The target is a bacterial GCN5-related N-acetyltransferase, from a family of enzymes that transfer acetyl groups from acetyl-CoA. The binding site centers on the end of a helix and the loop after it, flanked by strands and another helix.

Target sequence: MYIRIAIDDDLNALATLFDEYRMCLGRESNLKDCKAFIQARLFENDSVIFLAFKSDVPVGFIQLFPSYSTILLKPLWYFDDLFVLEDYRGSGIATALVAKAKELADEAQVVAVRRDNIEGEGFLLI

The starting binder is an antibody Fv: VH: QVQLQQPGSELVRPGASVKLSCKASGYDFFALTLHWVKQRPGQGLEWIGNIQPYKGIINYNEKFKRKATLTVDTSSNTAYMELSSLTSEDSAVYFCTVGLFAYWGQGTSVTVSS VL: DVVMTQTPLSLPVSLGDQASISCRSSQSSDSFFGLIQTHWYLQKPGQSPKLLIYKVSNRFSGVPDRFSGSGSGTDFTLKISRVEAEDLGVYFCSQSTLLSHTFGGGTKLEIK

Co-folded model of the target and the binder:
Amino acid sequence: MYIRIAIDDDLNALATLFDEYRMCLGRESNLKDCKAFIQARLFENDSVIFLAFKSDVPVGFIQLFPSYSTILLKPLWYFDDLFVLEDYRGSGIATALVAKAKELADEAQVVAVRRDNIEGEGFLLI
Amino acid sequence: QVQLQQPGSELVRPGASVKLSCKASGYDFFALTLHWVKQRPGQGLEWIGNIQPYKGIINYNEKFKRKATLTVDTSSNTAYMELSSLTSEDSAVYFCTVGLFAYWGQGTSVTVSS
Amino acid sequence: DVVMTQTPLSLPVSLGDQASISCRSSQSSDSFFGLIQTHWYLQKPGQSPKLLIYKVSNRFSGVPDRFSGSGSGTDFTLKISRVEAEDLGVYFCSQSTLLSHTFGGGTKLEIK
Repeated sequence: MYIRIAIDDDLNALATLFDEYRMCLGRESNLKDCKAFIQARLFENDSVIFLAFKSDVPVGFIQLFPSYSTILLKPLWYFDDLFVLEDYRGSGIATALVAKAKELADEAQVVAVRRDNIEGEGFLLI
Repeated sequence: QVQLQQPGSELVRPGASVKLSCKASGYDFFALTLHWVKQRPGQGLEWIGNIQPYKGIINYNEKFKRKATLTVDTSSNTAYMELSSLTSEDSAVYFCTVGLFAYWGQGTSVTVSS
Repeated sequence: DVVMTQTPLSLPVSLGDQASISCRSSQSSDSFFGLIQTHWYLQKPGQSPKLLIYKVSNRFSGVPDRFSGSGSGTDFTLKISRVEAEDLGVYFCSQSTLLSHTFGGGTKLEIK
């Protein structure tokens, strides 16, 4: 298993994974809009996407956004978008993607949090 | 065609506030991060902050946290920056820009009369 | 708190000359998993800046191939292989992280 930051050449693979992610959340397939969204993210570099591979096949991602916590009075990285293809679940890929998010936060000297949807608008420190 | 429309100039008094507008067209306003940049005569470019409408995230340059307040109105595809407690140091051209600083408004020249 | 230092501050040229503009960052582009990005812009008098080169070496759409960018670490260069009259103006470099953006002080490309 291999994890790296997504680059421009990953557009088609990421668009496919994002389309699958959105369908798992109950949205209709829309590969065209997923491709446009991902192209904007890769061009603007306003979020970080880690892409996970098994045997050179892209199988999952985590997307992180820089933000600021009023409660913590400092910048943070947060995410609520983490996905692994169904056939590859249960093999530690999601855990490894979260570990990469923590490594990025540690290098930036900020915290990494996951959006906590229990009772609404909380964050879960990872 | 990405277009960012800004008023040409604003004349304001010291100590007042001004709210600058940036009306966007020709792209999905929700999808791109919008930045504000200051340029004083004889000075370079200073990044003020940005707003990501698709996530509702706002980030500020620390230098401008007490000076600028960024908002958007997605129903009118308009971004706003309010500058408070104006001094002569705030006299500058203020640009809005999207797409990793690829597309720029024409800028609003703010003059703080002393 | 990145500082971008451009040299020279002024670059007089004749049309047809090669021009080279340097930008040095106080922070290495090797930080943050290589997420630190360097870009180049041209601003003509009375106009907004225009993007020329993004992510060190990529020409933006519509930018002539006489413009090229290179560099790594802390040192970045913009080259113009044959200066034309439309290339005159002030060139800025920038360095972007996900948390902040910093511009260089500018280099004025002007006729000798």

Binder residues are marked VH or VL, and unmarked residues belong to the target. Numbering runs sequentially along each chain. All structures and outcomes here are computed predictions, not laboratory measurements. Each candidate is compared with the reference, the best design up to that point.

We begin with VH Tyr54Arg/VL Tyr54Asn. The VH tyrosine lies against Phe37, Arg41 and Phe65 and hydrogen-bonds to Arg41 and Asp46, while the VL tyrosine rests on Phe43. Introducing the pair sharply decreases predicted affinity. The complex is too uncertain to read new contacts from, but losing both rings and putting a positive charge near Arg41 are plausible causes.

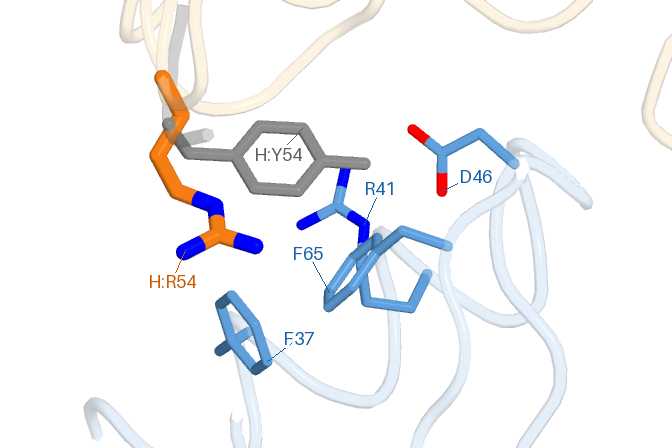
VH Tyr54Arg beside Phe37, Arg41, Asp46 and Phe65, with the old side chain gray, the new one orange and target residues blue. Dashes in these pictures mark polar contacts in a single prediction; the text counts only contacts that most of the models share.

Next comes VH Leu32His/VL Phe32Leu. The leucine in CDR-H1 contacts Glu44, and the phenylalanine in CDR-L1 touches Ala108 and makes a backbone hydrogen bond to Glu107. Predicted binding is much stronger, and this becomes the reference. VH His32 adds a hydrogen bond to Glu44, while VL Leu32 settles against Leu104, Glu107 and Ala108. A polar partner for the acid and a snugger fit on the helix could both contribute.

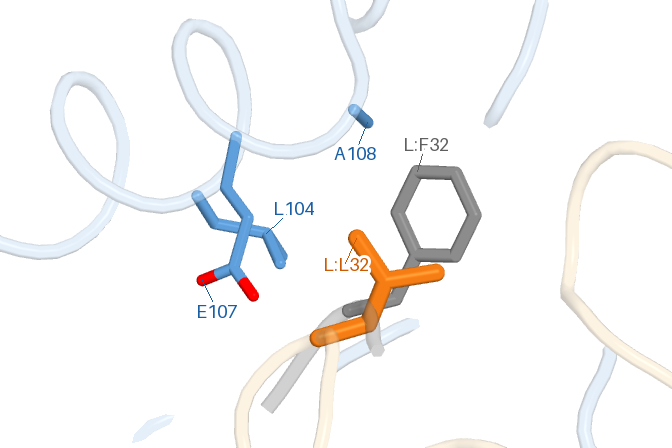
VL Phe32Leu with Leu104, Glu107 and Ala108.

VL Phe33Leu/VL Tyr54Leu replaces one ring lying against Ile5, Phe50, Glu103 and Leu104, and another against Phe43. The mutations preserve modelled binding, so the reference stays. The leucines keep these contacts except Ile5, suggesting that neither position needs to be aromatic.

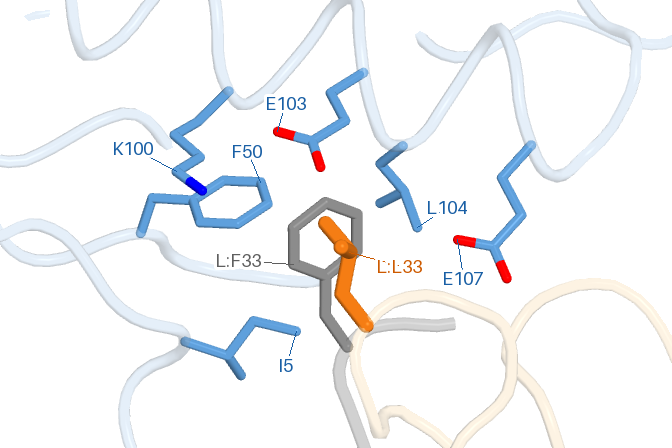
VL Phe33Leu with Ile5, Phe50, Glu103 and Leu104.

In VH Lys55Gln/VL Ser96Gln, the lysine starts out touching Phe65 and forming salt bridges with Asp80 and Asp81, and the serine only grazes Asn45. Affinity is estimated to be close to that of the reference, which is kept. The salt bridges go, while VL Gln96 hydrogen-bonds to the backbone of Glu44 and Asn45. The effects may cancel, or both may be small.

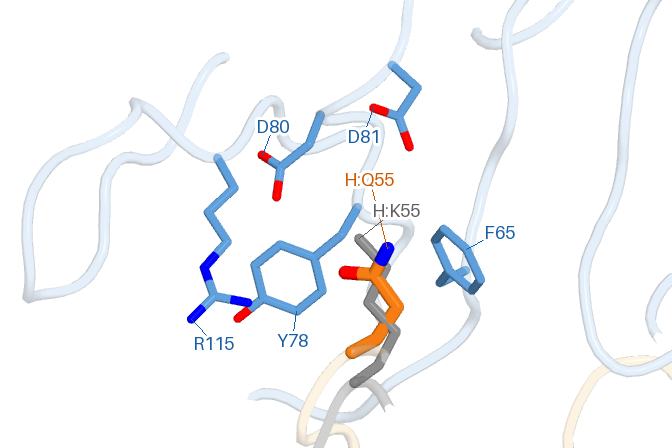
VH Lys55Gln near Phe65, Asp80 and Asp81.

VH Tyr54Ile/VL Phe33Tyr/VL Leu98Ile revisits the tyrosine by Phe37, Arg41 and Phe65 and the phenylalanine by Leu104. It also changes a CDR-L3 leucine nestled among Asn45 to Val48, Pro66 and Trp77. In the prediction, this combination disfavors complex formation and is dropped. VL Ile98 keeps the same neighbors and VL Tyr33 hydrogen-bonds to Glu103, but VH Ile54 hardly reaches even Phe37. The missing ring is the likeliest cost.

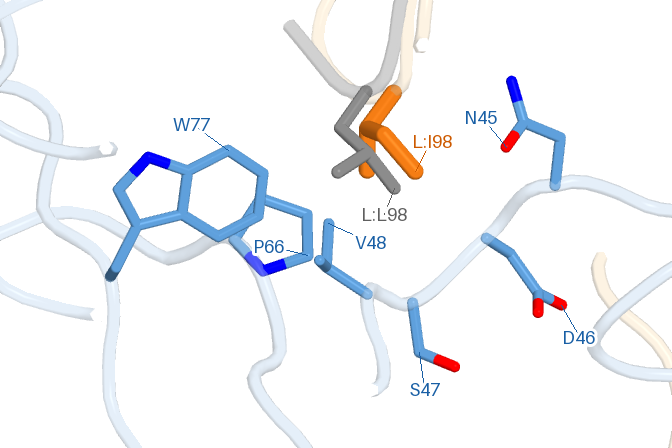
VL Leu98Ile among Asn45 to Val48, Pro66 and Trp77.

VH Ala31Ile/VH Tyr54Trp changes that same tyrosine along with an alanine whose backbone hydrogen-bonds to Arg41. Once these mutations are made, the modelled interaction is strengthened, and both carry forward. VH Ile31 keeps the backbone bond and adds contact with Ala36 and Phe37. VH Trp54 covers Phe37, Arg41 and Phe65 without the tyrosine's hydrogen bonds, so nonpolar coverage seems to matter more here.

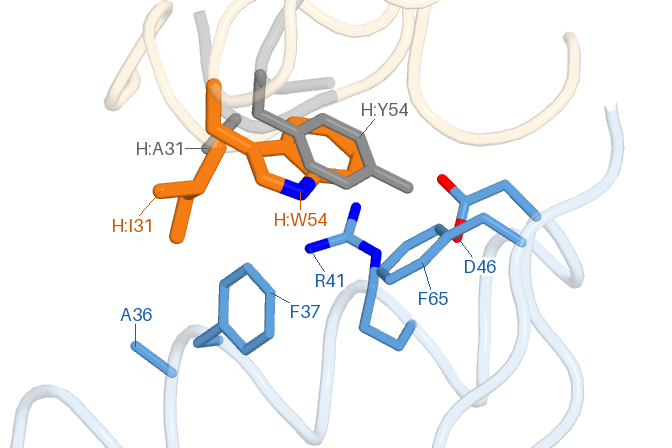
VH Tyr54Trp and VH Ala31Ile with Ala36, Phe37, Arg41 and Phe65.

The next candidate is VH Phe30Thr/VH Ile31Ser/VL Leu99Ile. The phenylalanine has no lasting target contact, the isoleucine touches Ala36 and Phe37, and the leucine meets Pro66 and Pro75. These mutations decrease predicted affinity and are set aside. VH Ser31 retains only the backbone bond to Arg41, and VL Ile99 loses Pro75. Uncovering Ala36 and Phe37 is a likely cause, though not an isolated one.

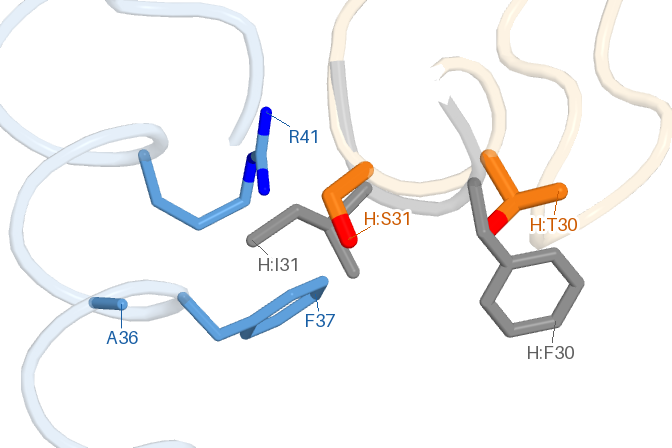
VH Ile31Ser and VH Phe30Thr, with Ala36, Phe37 and Arg41.

VH Thr33Asp/VL Leu32Ile/VL Leu98Ala alters a threonine hydrogen-bonded to Glu44 and Asp46, a leucine touching Ala108, and the leucine by Val48 and Trp77. Computed binding is about the same, and the reference stands. VH Asp33 gains a salt bridge to Arg41 but sits near the like charges of Glu44 and Asp46. VL Ile32 only brushes the helix, and VL Ala98 touches just Asp46 and Pro66. The salt bridge may offset these losses.

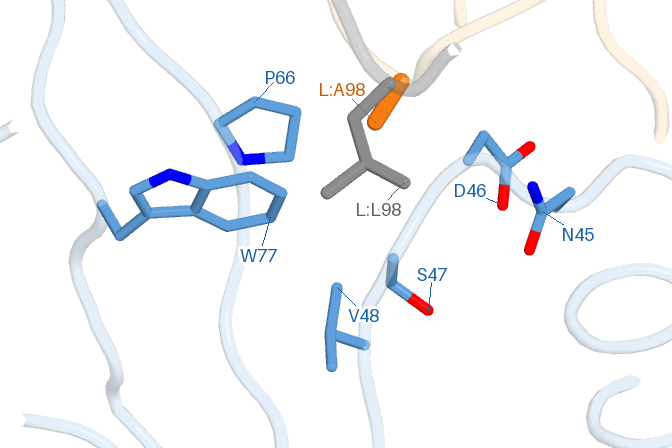
VL Leu98Ala with Asp46, Val48, Pro66 and Trp77.

In VH Pro53Ile/VH Gly99Arg/VL Leu99Thr, the proline has no stable target contact, the glycine skims Phe43 and Glu44, and the leucine lies against Pro66 and Pro75. Together the mutations tighten predicted binding, giving a new reference. The new side chains do not explain why: VH Ile53 stays off the target, VH Arg99 remains marginal, and VL Thr99 keeps only Pro66. The effect may be indirect, since VH Leu100 and VL Lys55 now rest against Phe43, and VH Ile57 against Pro66.

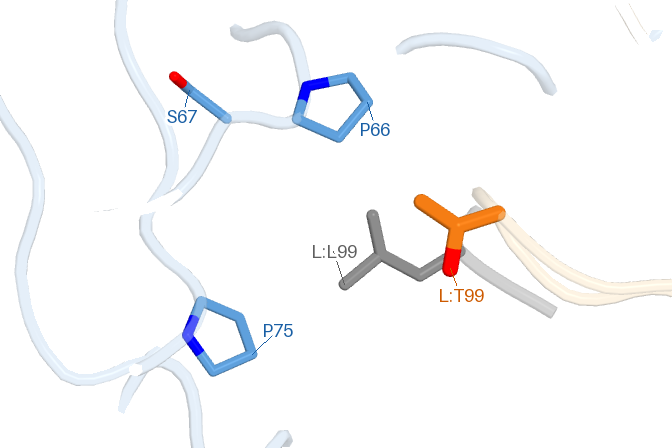
VL Leu99Thr near Pro66, Ser67 and Pro75.

VH His32Tyr/VH Gln52Leu/VL Leu32Phe changes the histidine that touches Ala40 and hydrogen-bonds to Glu44, a glutamine bonded to the Asp46 backbone, and the leucine against Glu107 and Ala108. Estimated affinity is lower than that of the reference, which remains in place. VL Phe32 keeps the leucine's contacts and VH Leu52 leans on Asp46, but the hydrogen bonds from VH positions 32 and 52 are gone. Losing either could matter.

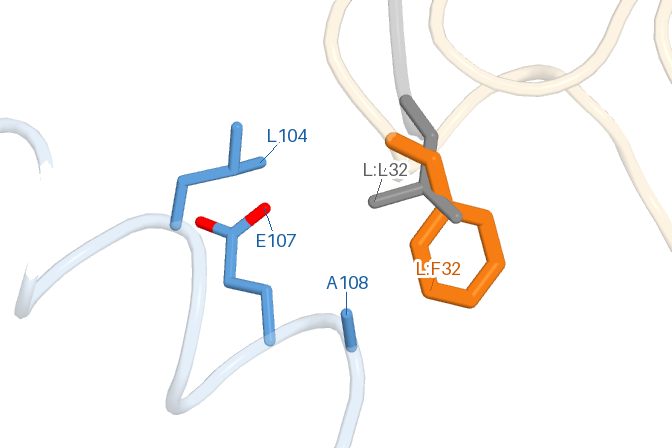
VL Leu32Phe with Leu104, Glu107 and Ala108.

VL Tyr54Lys/VL Leu98Arg puts positive charges in place of the tyrosine on Phe43 and the leucine by Val48, Pro66 and Trp77. The pair is predicted to disfavor complex formation and is not kept. VL Lys54 hydrogen-bonds to the Phe43 backbone and VL Arg98 to Asn45, but the arginine loses Pro66 and VH Leu100 leaves Phe43. The new bonds may not repay the cost of burying charges against nonpolar surface.

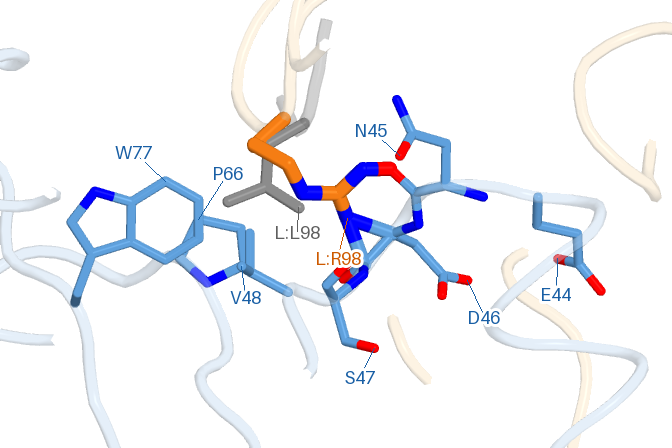
VL Leu98Arg with Asn45, Val48, Pro66 and Trp77.

VH Gln52Arg/VL Leu98Gln changes that leucine again, along with the glutamine bonded to the Asp46 backbone. The modelled interaction is preserved, and the reference is unchanged. VH Arg52 keeps the bond and reaches Phe65 and Pro66. VL Gln98 retains the leucine's neighbors and hydrogen-bonds to Asn45. A neutral polar group seems acceptable here, although the extra contacts bring no clear gain.

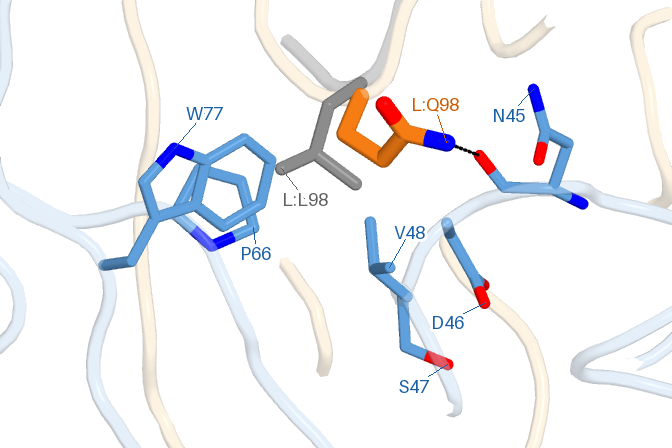
VL Leu98Gln among Asn45 to Val48, Pro66 and Trp77.

In VH Gln52Leu/VH Phe101Leu/VL Phe33Gly, the glutamine again starts bonded to Asp46. The VH phenylalanine makes no consistent target contact, and the VL one now only grazes Ile5. Introducing the mutations increases predicted affinity, and all are adopted. VH Leu52 lies against Asp46 and Phe65, VH Leu101 stays off the target, and VL Gly33 makes only glancing contact. Covering Phe65 may help, as may a more flexible CDR-L1. Since VH Gln52Leu also appears in the weaker candidate with VH His32Tyr/VL Leu32Phe, its companions probably account for that earlier drop.

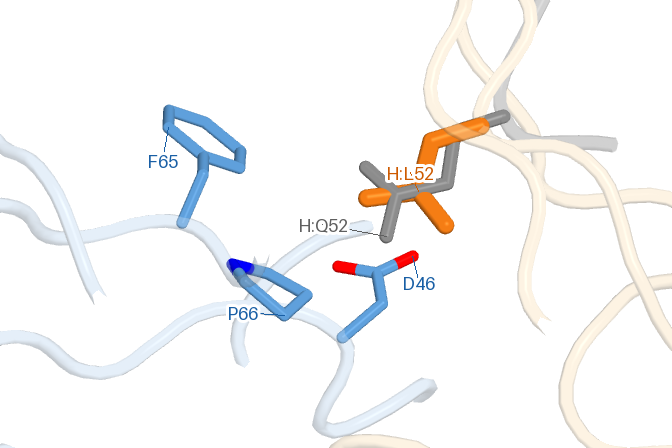
VH Gln52Leu with Asp46, Phe65 and Pro66.

VH Leu34Met/VL Val56Ile changes two residues with no persistent target contact. Computed binding is about the same, so the reference holds. Neither replacement engages the target, as might be expected of conservative swaps outside the interface.

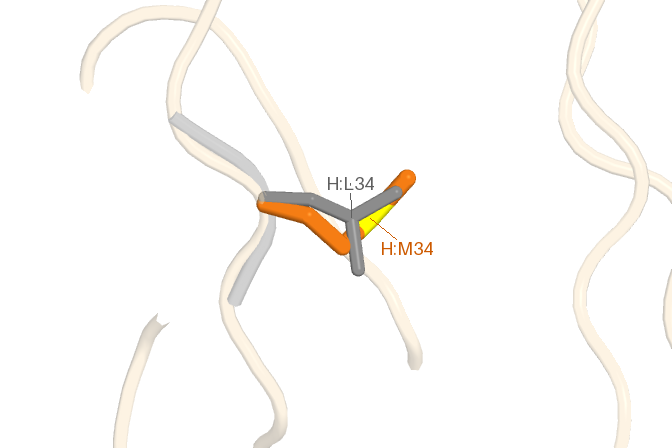
VH Leu34Met, with no target residue close enough to draw.

The best design is therefore the reference made with VH Gln52Leu/VH Phe101Leu/VL Phe33Gly. It has a confidently modelled interface and is predicted to bind far better than the start.

Its sequence is: VH: QVQLQQPGSELVRPGASVKLSCKASGYDFFIHTLHWVKQRPGQGLEWIGNILIWKGIINYNEKFKRKATLTVDTSSNTAYMELSSLTSEDSAVYFCTVRLLAYWGQGTSVTVSS VL: DVVMTQTPLSLPVSLGDQASISCRSSQSSDSLGGLIQTHWYLQKPGQSPKLLIYKVSNRFSGVPDRFSGSGSGTDFTLKISRVEAEDLGVYFCSQSTLTSHTFGGGTKLEIK

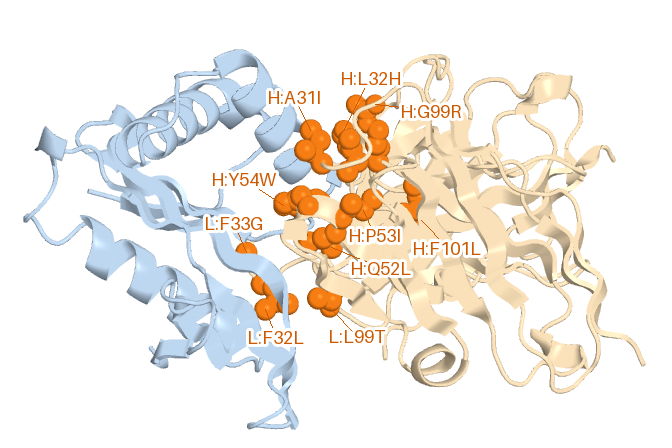
The final complex, with the target pale blue, the binder pale orange and side chains that differ from the start as orange spheres.

The predictions favor a large aromatic at VH 54 over Phe37, Arg41 and Phe65, with aliphatic side chains at VH 31, 52 and 57 extending the nonpolar coverage. They also favor hydrogen-bonding partners for the acidic Glu44 and Asp46, supplied by VH His32 and VH Thr33. Phe43 is covered by VH Leu100, VL Tyr54 and VL Phe60, while VL Lys55 pairs with Asp8 and VH Lys55 with Asp80.

Elsewhere on VL, the models favor leucine at 32 against Leu104, Glu107 and Ala108, and keep Leu35 against Ile5, Val48 and Trp77. VL 98 tolerates several uncharged side chains, and VL 33 needs no bulk. The predictions argue against removing the VH 54 ring, giving VH 31 a small polar side chain, exchanging VH His32 and VL Leu32 for tyrosine and phenylalanine, or placing positive charges at VL 54 and 98. Since every mutation is tested alongside others, these preferences remain inferences.